# Shaping a nanobody interface on ribosomal protein uL24

The target is uL24, a protein of the large ribosomal subunit. The site combines a small patch of strands with neighboring loops, and the binder is a nanobody.

Target sequence: MAKGLRIKRDDTVKVITGKDRGKTGRVLRVDPGRRRVFVEGLNMRKRHERPQQVPGTQRGSEVGGVVESEGPIHVSNVMLLDPNSGEPSRVGVRREDGRRVRVARRSGEKID

Starting nanobody: QVQLQESGGGLVQAGGSLRLSCAASGNISGADYMGWYRQAPGKEREFVAGIYSGGHTNYADSVKGRFTISRDNAKNTVYLQMNSLKPEDTAVYYCAVKFWSPVNPEATDSYWGQGTQVTVSS

Here is the predicted structure of the unmutated complex.
């Protein structure tokens, strides 16, 4: 892939299909290679960190617990919420002064 | 249908505070988005603050740290607390409430108030 995702960290998105459909949140990070985004509070996953024994041969204090974090959501399952209107929009790219800027395709207005 | 009525505007000295209210004639607890916008004479309407149904908020850079948007579903009202007001905040302030279509992901029903004047004197 020659370019990254059109959805960026700190965008607000709406989940448009699948699990969490209809919910919104802020993008915490993106994974361009897998075309995934991680959205605050959505697709929550629990992981058990295994208790670790203190060095030695006997059982010692154990440290572990349940860790909750946002799981990945494929970029095709989300849509940008235009920061100027709060409305869902697909993301386009336009050239301004030789630079590429993101625009909300619905309004034509810059997002960045 | 939803009808919106803004209130709380007026004249205030720089550094002062105002709290705008937007009362709705219909139930807005199901709204996907509520926002405040403003328009100064001779300028385009600009975004001020928004709140989504999940509770997260977004603010224009010019008001971050000074303005706070909130909602009270029991009173069917959305608020804008405006602190540390500046003459540049002088404008007509509009509230908007928006509902997204369950079947067309790009469709939105939007409702707007008639606006309330805020004037900040130096």
């Amino acid at each position: 892939m020659a370019k990254g995702l059109r959805i960026k960290r700190d965008d607000t998105v709406k989940v448009i299909t699948g699990k969490d459909r209809g919910k919104t949140g802020r993008v915490l990070r993106v994974d361009p290679g897998r075309r995934r985004v991680f959205v605050e509070g959505l697709n929550m996953r629990k992981r058990h960190e295994r208790p670790q024994q203190v060095p030695g041969t006997q059982r010692g204090s154990e440290v572990g617990g349940v860790v909750e974090s946002e799981g990945p959501i494929h970029v095709s399952n989300v849509m940008l919420l235009d920061p100027n209107s709060g409305e869902p929009s697909r993301v386009g790219v336009r050239r301004e002064d030789g630079r590429r800027v993101r625009v909300a395709r619905r309004s034509g207005e810059k997002i960045d | 249908q939803v009808q919106l009525q803004e209130s709380g505007g007026g004249l205030v000295q720089a550094g002062g505070s105002l709290r705008l209210s937007c009362a709705a004639s219909g139930n807005i607890s199901g709204a996907d988005y509520m926002g405040w916008y403003r328009q100064a004479p001779g300028k385009e309407r600009e975004f001020v603050a928004g709140i989504y149904s999940g509770g997260h908020t977004n603010y224009a850079d010019s008001v971050k740290g000074r303005f706070t948007i909130s909602r009270d579903n029991a009173k069917n009202t959305v608020y804008l607390q405006m602190n540390s007001l500046k003459p540049e905040d002088t404008a007509v302030y509009y509230c908007a409430v928006k509902f997204w279509s369950p079947v067309n992901p790009e469709a939105t029903d939007s409702y707007w108030g008639q606006g309330t004047q805020v004037t900040v004197s130096s």

Numbering runs sequentially along each chain, not by an antibody scheme. All structures and binding outcomes here are computed, not measured.

At the start, the binder's CDR2 lies against target strand residues such as Thr12 and Gly25. CDR3 reaches across the target's Lys14, Met79 and Leu81, while CDR1 and the framework meet its loop around Ser85. Each variant is compared with the parent, the best design so far.

## Across the three binding loops

The first substitution, S101M, replaces a CDR3 serine that only grazes the target's Lys14. Carrying it, the binder is predicted to bind worse than the parent. No reliable pose emerges, and so faint an original contact does not explain the loss.

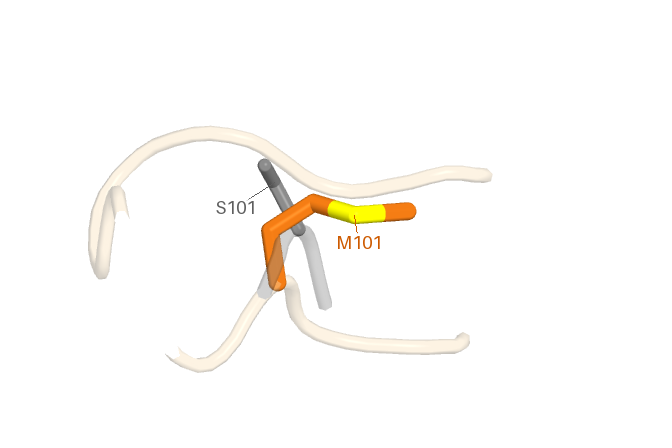
S101M, with the old side chain gray, the new one orange, and no target residue near enough to appear in blue. Only one of the repeated predictions is pictured each time, with dashes for its possible hydrogen bonds; some don't hold up in repeat predictions, and the text doesn't count them.

Y52I and H56S in CDR2 come with T108Y in CDR3. Tyr52 packs against the target's Thr12, Leu81 and Gly86, His56 against its Gly25, and Thr108 against its Glu87. The predicted effect on binding is a large reduction. The docking becomes uncertain; shrinking both CDR2 rings may remove useful surface, though Tyr108 could also contribute.

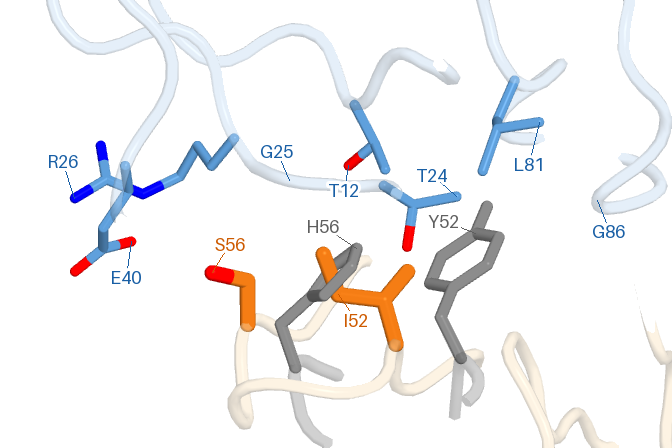
Y52I and H56S near target Thr12, Gly25, Leu81 and Gly86.

The next variant combines Y33L, S101Y and P105L. CDR1's Tyr33 rests on the target's Ser85 and Gly86, Ser101 brushes its Lys14, and Pro105 sits on its Ile16 and Met79. Set against the parent, this is a weaker binder in the model. It has no dependable pose, and no single substitution can be blamed.

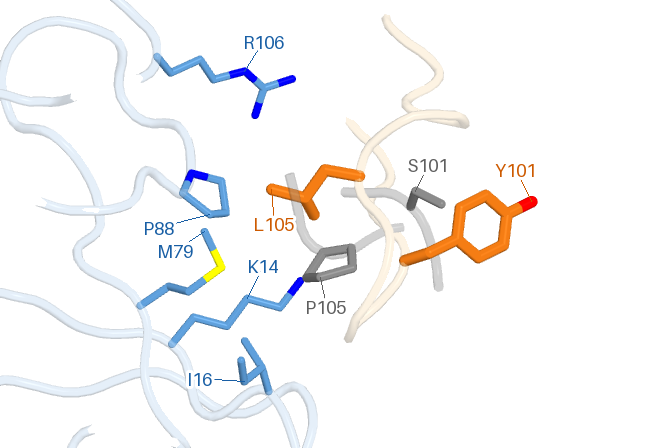
P105L and S101Y near target Lys14, Ile16 and Met79.

Y33F alone removes the hydroxyl from the ring lying on the target's Ser85 and Gly86. Under this substitution, predicted affinity goes up. Phe33 touches only Gly86, while the binder's Tyr52 gains packing on Thr24 and trades its Gly86 packing for a backbone hydrogen bond. Its Thr108 shifts from Glu87 to Pro88, and its Lys98 loses a bond to the Ser85 backbone. The gain may reflect this resettling more than the hydroxyl itself. This variant becomes the parent.

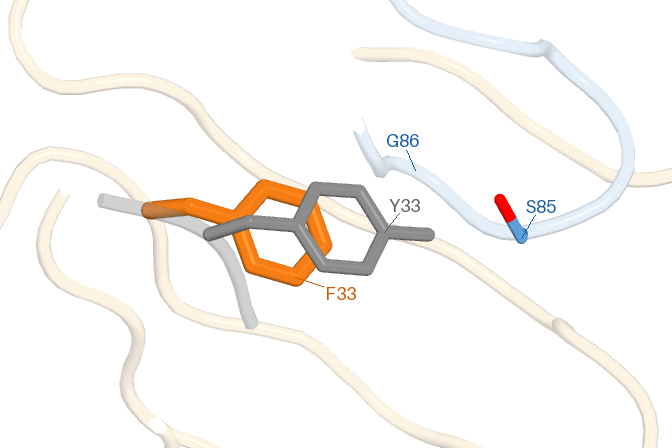
Y33F beside target Ser85 and Gly86.

## The middle of CDR3 and its neighbors

D32A in CDR1 accompanies P102L and V103I in CDR3. Asp32 skims the target's Gly22, Pro102 hydrogen-bonds through its backbone to the target's Arg21, and Val103 lies just within reach of that arginine. In the prediction, this variant looks like a long step backward. The binder cannot be placed with confidence, and these sparse contacts do not reveal why.

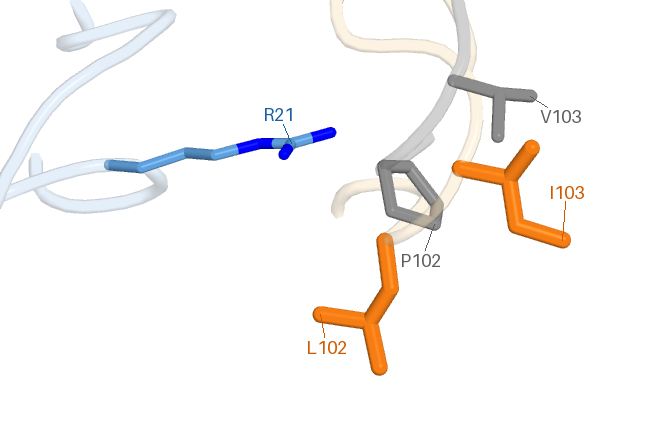
P102L and V103I, overlaid on the earlier design's pose, beside target Arg21.

P102A changes only the proline whose backbone bonds to the target's Arg21. Carrying it, the binder is expected to bind much like the parent, which stays in place. Ala102 keeps the bond, suggesting that this main-chain contact does not need proline's ring.

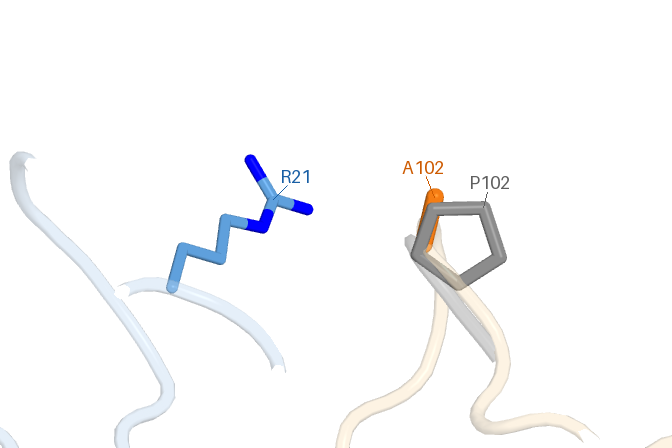
P102A beside target Arg21.

N58G, P105D and E106S come together. CDR2's Asn58 has no steady partner. Pro105 covers the target's Ile16 and Met79, and its backbone bonds to Lys14. Glu106 packs on the target's Met79 and hydrogen-bonds with its Arg90 and Arg106. The computed effect on binding is a steep reduction, with no trustworthy pose. Aspartate probably suits that nonpolar patch poorly, and serine gives up both reach and negative charge near the arginines.

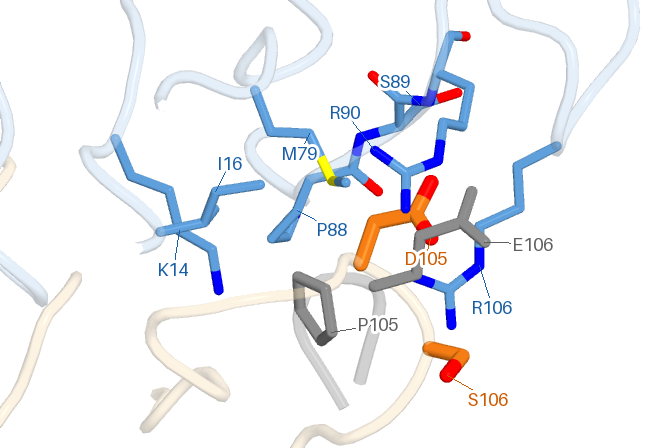
P105D and E106S, overlaid on the earlier design's pose, near target Ile16, Met79, Arg90 and Arg106.

## CDR2 against the target's strands

Y52H, G54L and H56Q all fall in CDR2. Tyr52 packs on the target's Thr12, Thr24 and Leu81 and bonds to its Gly86 backbone, while Gly54 and His56 only brush its Thr24 and Arg26, respectively. Against the parent, this variant is predicted to be a far weaker binder. Its placement is unresolved. Histidine may be too short to do tyrosine's job, and leucine may crowd the space glycine leaves open.

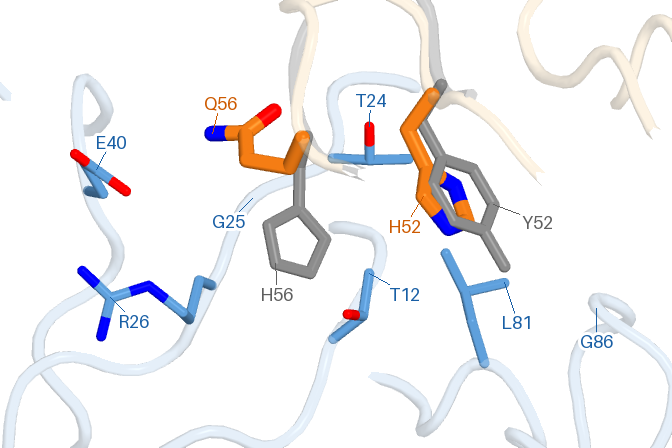
Y52H and H56Q, overlaid on the earlier design's pose, near target Thr12, Thr24, Arg26 and Leu81.

Y52P changes only the tyrosine spanning the target's Thr12, Thr24, Leu81 and Gly86. Under it, modelled affinity drops sharply, and no convincing complex forms. Proline offers neither the broad ring nor the hydroxyl, and it may also distort the backbone.

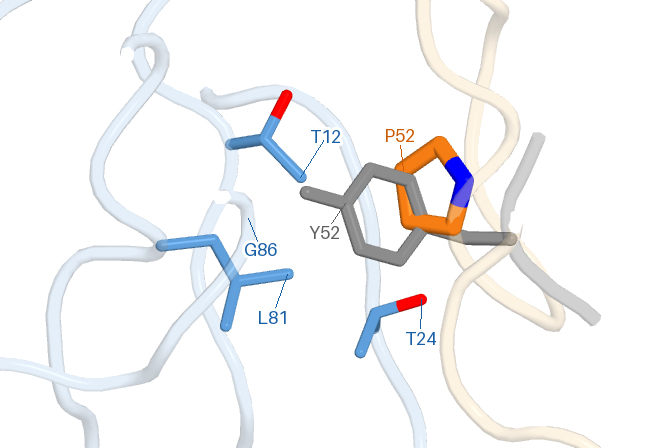
Y52P near target Thr12, Thr24, Leu81 and Gly86.

Y52W enlarges that same ring, alongside E106N and A107T in CDR3. Glu106 contacts the target's Met79, Arg90 and Arg106, whereas Ala107 has no lasting contact. This variant looks like a major step backward in predicted binding, and its pose is unreliable. Tryptophan may not fit tyrosine's place, but the lost charge at 106 is another candidate.

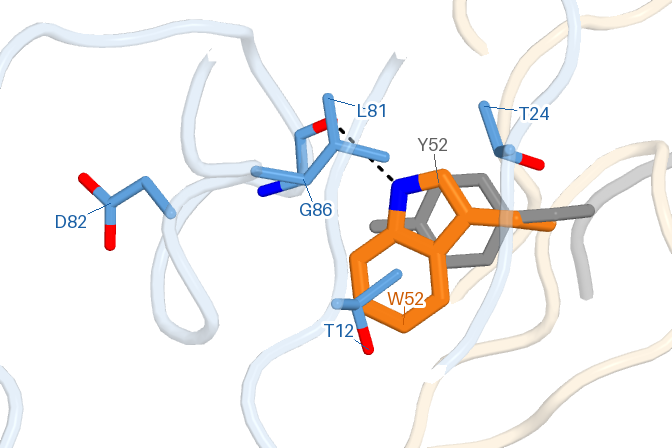
Y52W near target Thr12, Thr24, Leu81 and Gly86.

Y52Q again replaces the ring over the target's Leu81. It comes with G54E and CDR3's S110T, whose original residues lightly touch the target's Thr24 and Glu87, respectively. Carrying these, the binder is predicted to bind far worse than the parent. No clear docking results. Glutamine can hydrogen-bond but lacks a flat aromatic face, which may matter here, although this variant does not isolate it.

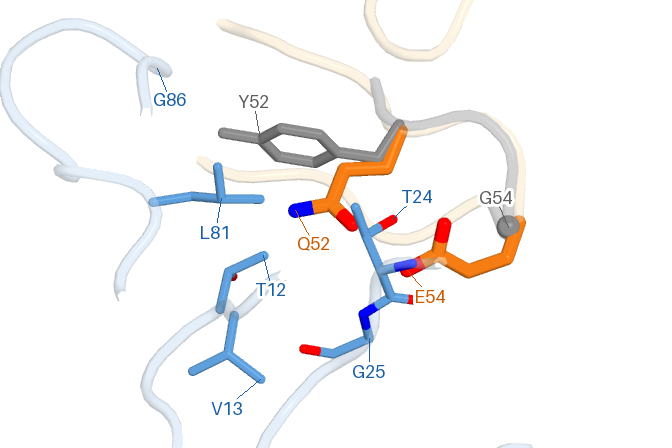
Y52Q and G54E, overlaid on the earlier design's pose, near target Thr12, Thr24 and Leu81.

## CDR3 packing and the edge of CDR2

F33Y restores the CDR1 tyrosine over the target's Gly86, together with W100F and P102L. Trp100 spreads across the target's Lys14, Gly22, Thr24, Leu81 and Pro88, and Pro102 makes its backbone bond to Arg21. The predicted effect on binding is an improvement, and this variant becomes the parent.

Tyr33 stays on the target's Gly86, and Phe100 keeps Lys14, Leu81 and Pro88. Leu102 retains the backbone bond and adds packing on Arg21, plausibly along its hydrocarbon stem, so leucine alone is unlikely to explain the earlier setback with D32A and V103I. The binder's Tyr37 and Lys98 gain bonds to the target's Asn84 and Ser85 backbone, respectively. The smaller ring may let the loops seat better, but credit belongs to the combination.

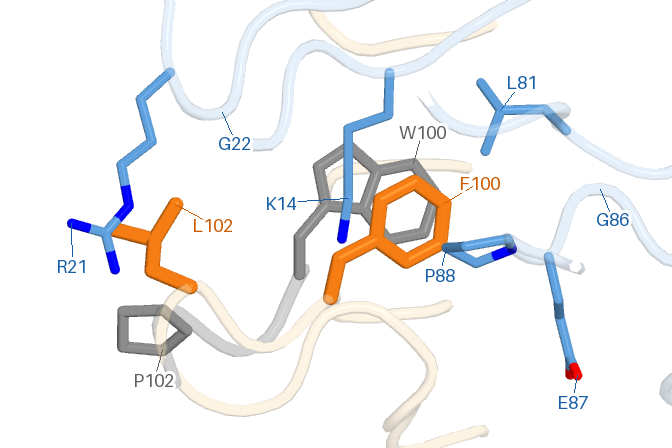
W100F and P102L near target Lys14, Arg21, Leu81 and Pro88.

T57V alters a CDR2 residue whose backbone bonds to the target's Arg26. This variant is computed to be a roughly equivalent binder, so the parent stays. Val57 has no steady contact, and the binder's Glu106 loses its bond to the target's Arg90 backbone. Neither bond seems essential.

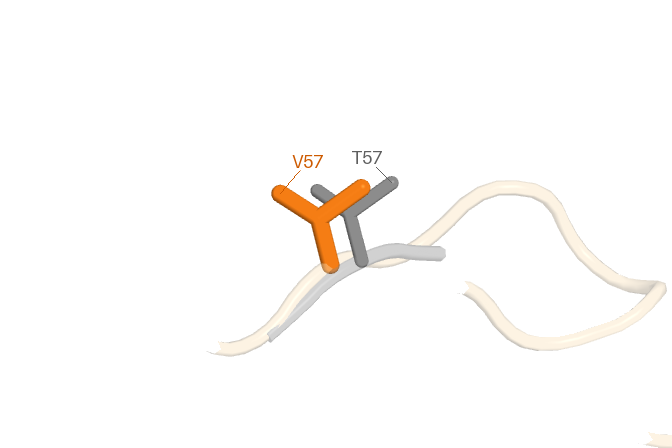
T57V, with no target residue close enough to be drawn.

H56V is joined by A107G and T108V. His56 now packs on the target's Thr12, Thr24 and Gly25, Ala107 has no regular partner, and Thr108 rests on the target's Glu87. Under these substitutions, predicted affinity rises, giving a new parent. Val56 packs on the target's Thr12, Gly25 and Arg26, and Val108 on both Glu87 and Pro88. Gly107 makes no steady contact, and Glu106's bond to the Arg90 backbone is lost. Compact nonpolar side chains may suit these edges, though none is tested alone.

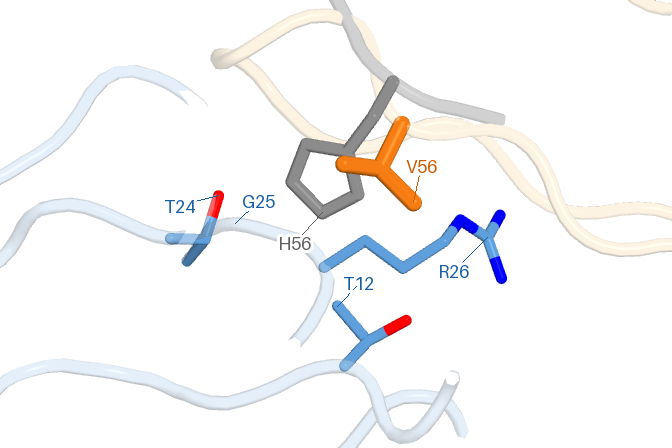
H56V near target Thr12, Thr24, Gly25 and Arg26.

G54A, P105T and V108P follow. Gly54 grazes the target's Thr24, Pro105 engages its Lys14, Ile16 and Met79, and Val108 lies on its Glu87 and Pro88. In the model, this variant looks like a big step backward, with no settled pose. Removing one proline and adding another may reshape CDR3.

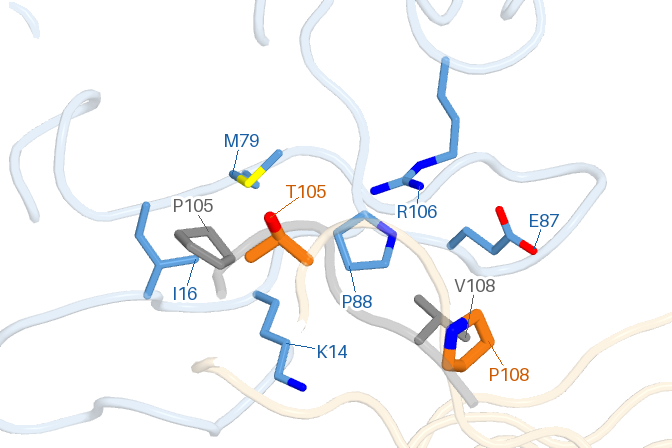
P105T and V108P near target Ile16, Met79, Glu87 and Pro88.

F100H, P105L and V108D all change CDR3 packing residues. Phe100 covers the target's Lys14, Leu81 and Pro88, Pro105 its Ile16 and Met79, and Val108 its Glu87 and Pro88. Carrying these, the binder is expected to bind far worse than the parent. Its position is uncertain. Histidine makes a greasy contact more polar, and Asp108 could repel the target's Glu87.

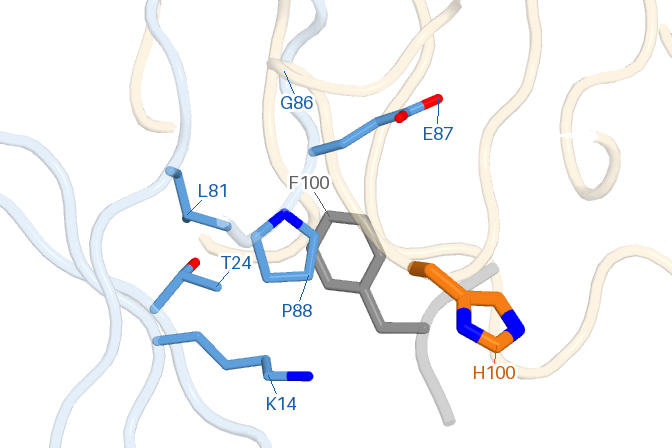
F100H, overlaid on the earlier design's pose, near target Lys14, Leu81 and Pro88.

V56Y, F100W and L102R each enlarge a side chain. Val56 sits on the target's Thr12, Gly25 and Arg26, Phe100 on its Lys14, Leu81 and Pro88, and Leu102 on its Arg21. The predicted effect on binding is a large reduction.

Tyr56 merely brushes the target's Arg26. Arg102 keeps the backbone bond but loses the packing on Arg21, perhaps through charge repulsion. Trp100 adds contact with Glu87 and Glu106 regains its Arg90 bond, yet the binder's Tyr37, Tyr52 and Thr57 all lose hydrogen bonds. Earlier parents accommodate tryptophan, so positions 56 and 102 are the likelier causes.

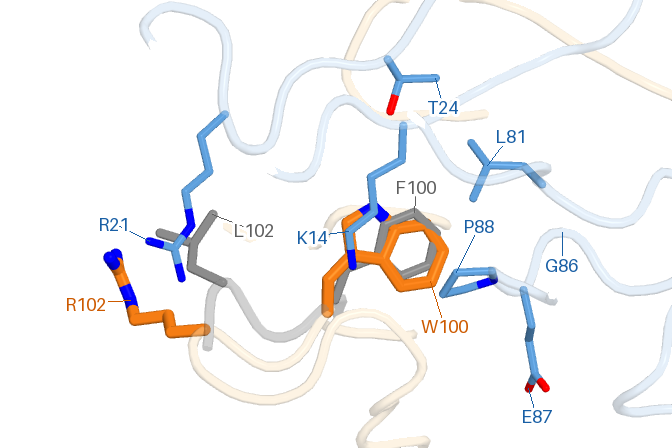
F100W and L102R near target Lys14, Arg21, Leu81 and Pro88.

## The assembled interface

The best design carries H56V, W100F, P102L, A107G and T108V, with position 33 back to tyrosine. It is predicted to bind far better than the starting nanobody, through a confidently modelled interface.

Final sequence: QVQLQESGGGLVQAGGSLRLSCAASGNISGADYMGWYRQAPGKEREFVAGIYSGGVTNYADSVKGRFTISRDNAKNTVYLQMNSLKPEDTAVYYCAVKFFSLVNPEGVDSYWGQGTQVTVSS

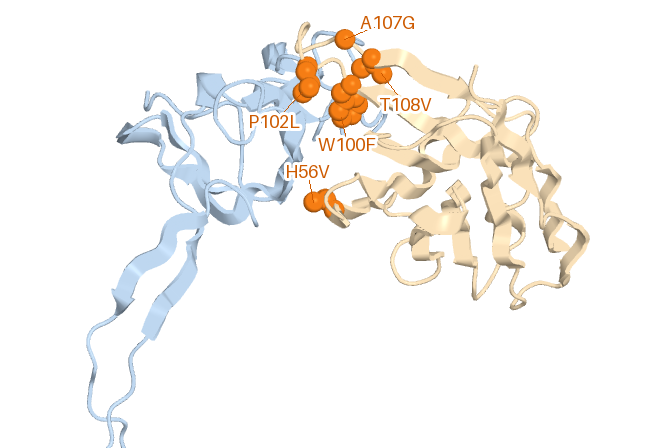
The final complex, with the target pale blue, the binder pale orange, and side chains that differ from the start as orange spheres.

The predictions favor an aromatic core: binder Tyr52 over the target's Thr12, Thr24 and Leu81, and Phe100 over its Lys14, Leu81 and Pro88. Binder position 33 accepts tyrosine or phenylalanine against the target's Gly86. Around these, they favor nonpolar packing from the binder's Val56, Leu102 and Val108, although these arrive only in combinations. Polar contacts complete the site, with the binder's Tyr37 and Lys98 bonding to the target's loop backbone and Lys98 forming a salt bridge with its Glu87.

The predictions argue against replacing the binder's Tyr52 or putting methionine at 101. Its Gly54, Pro105 and Glu106 also look best left alone, though that evidence comes only from grouped substitutions. With the same caution, avoid a large ring like tyrosine at 56, negative charge facing the target's Ile16, Met79 or Glu87, and positive charge beside its Arg21.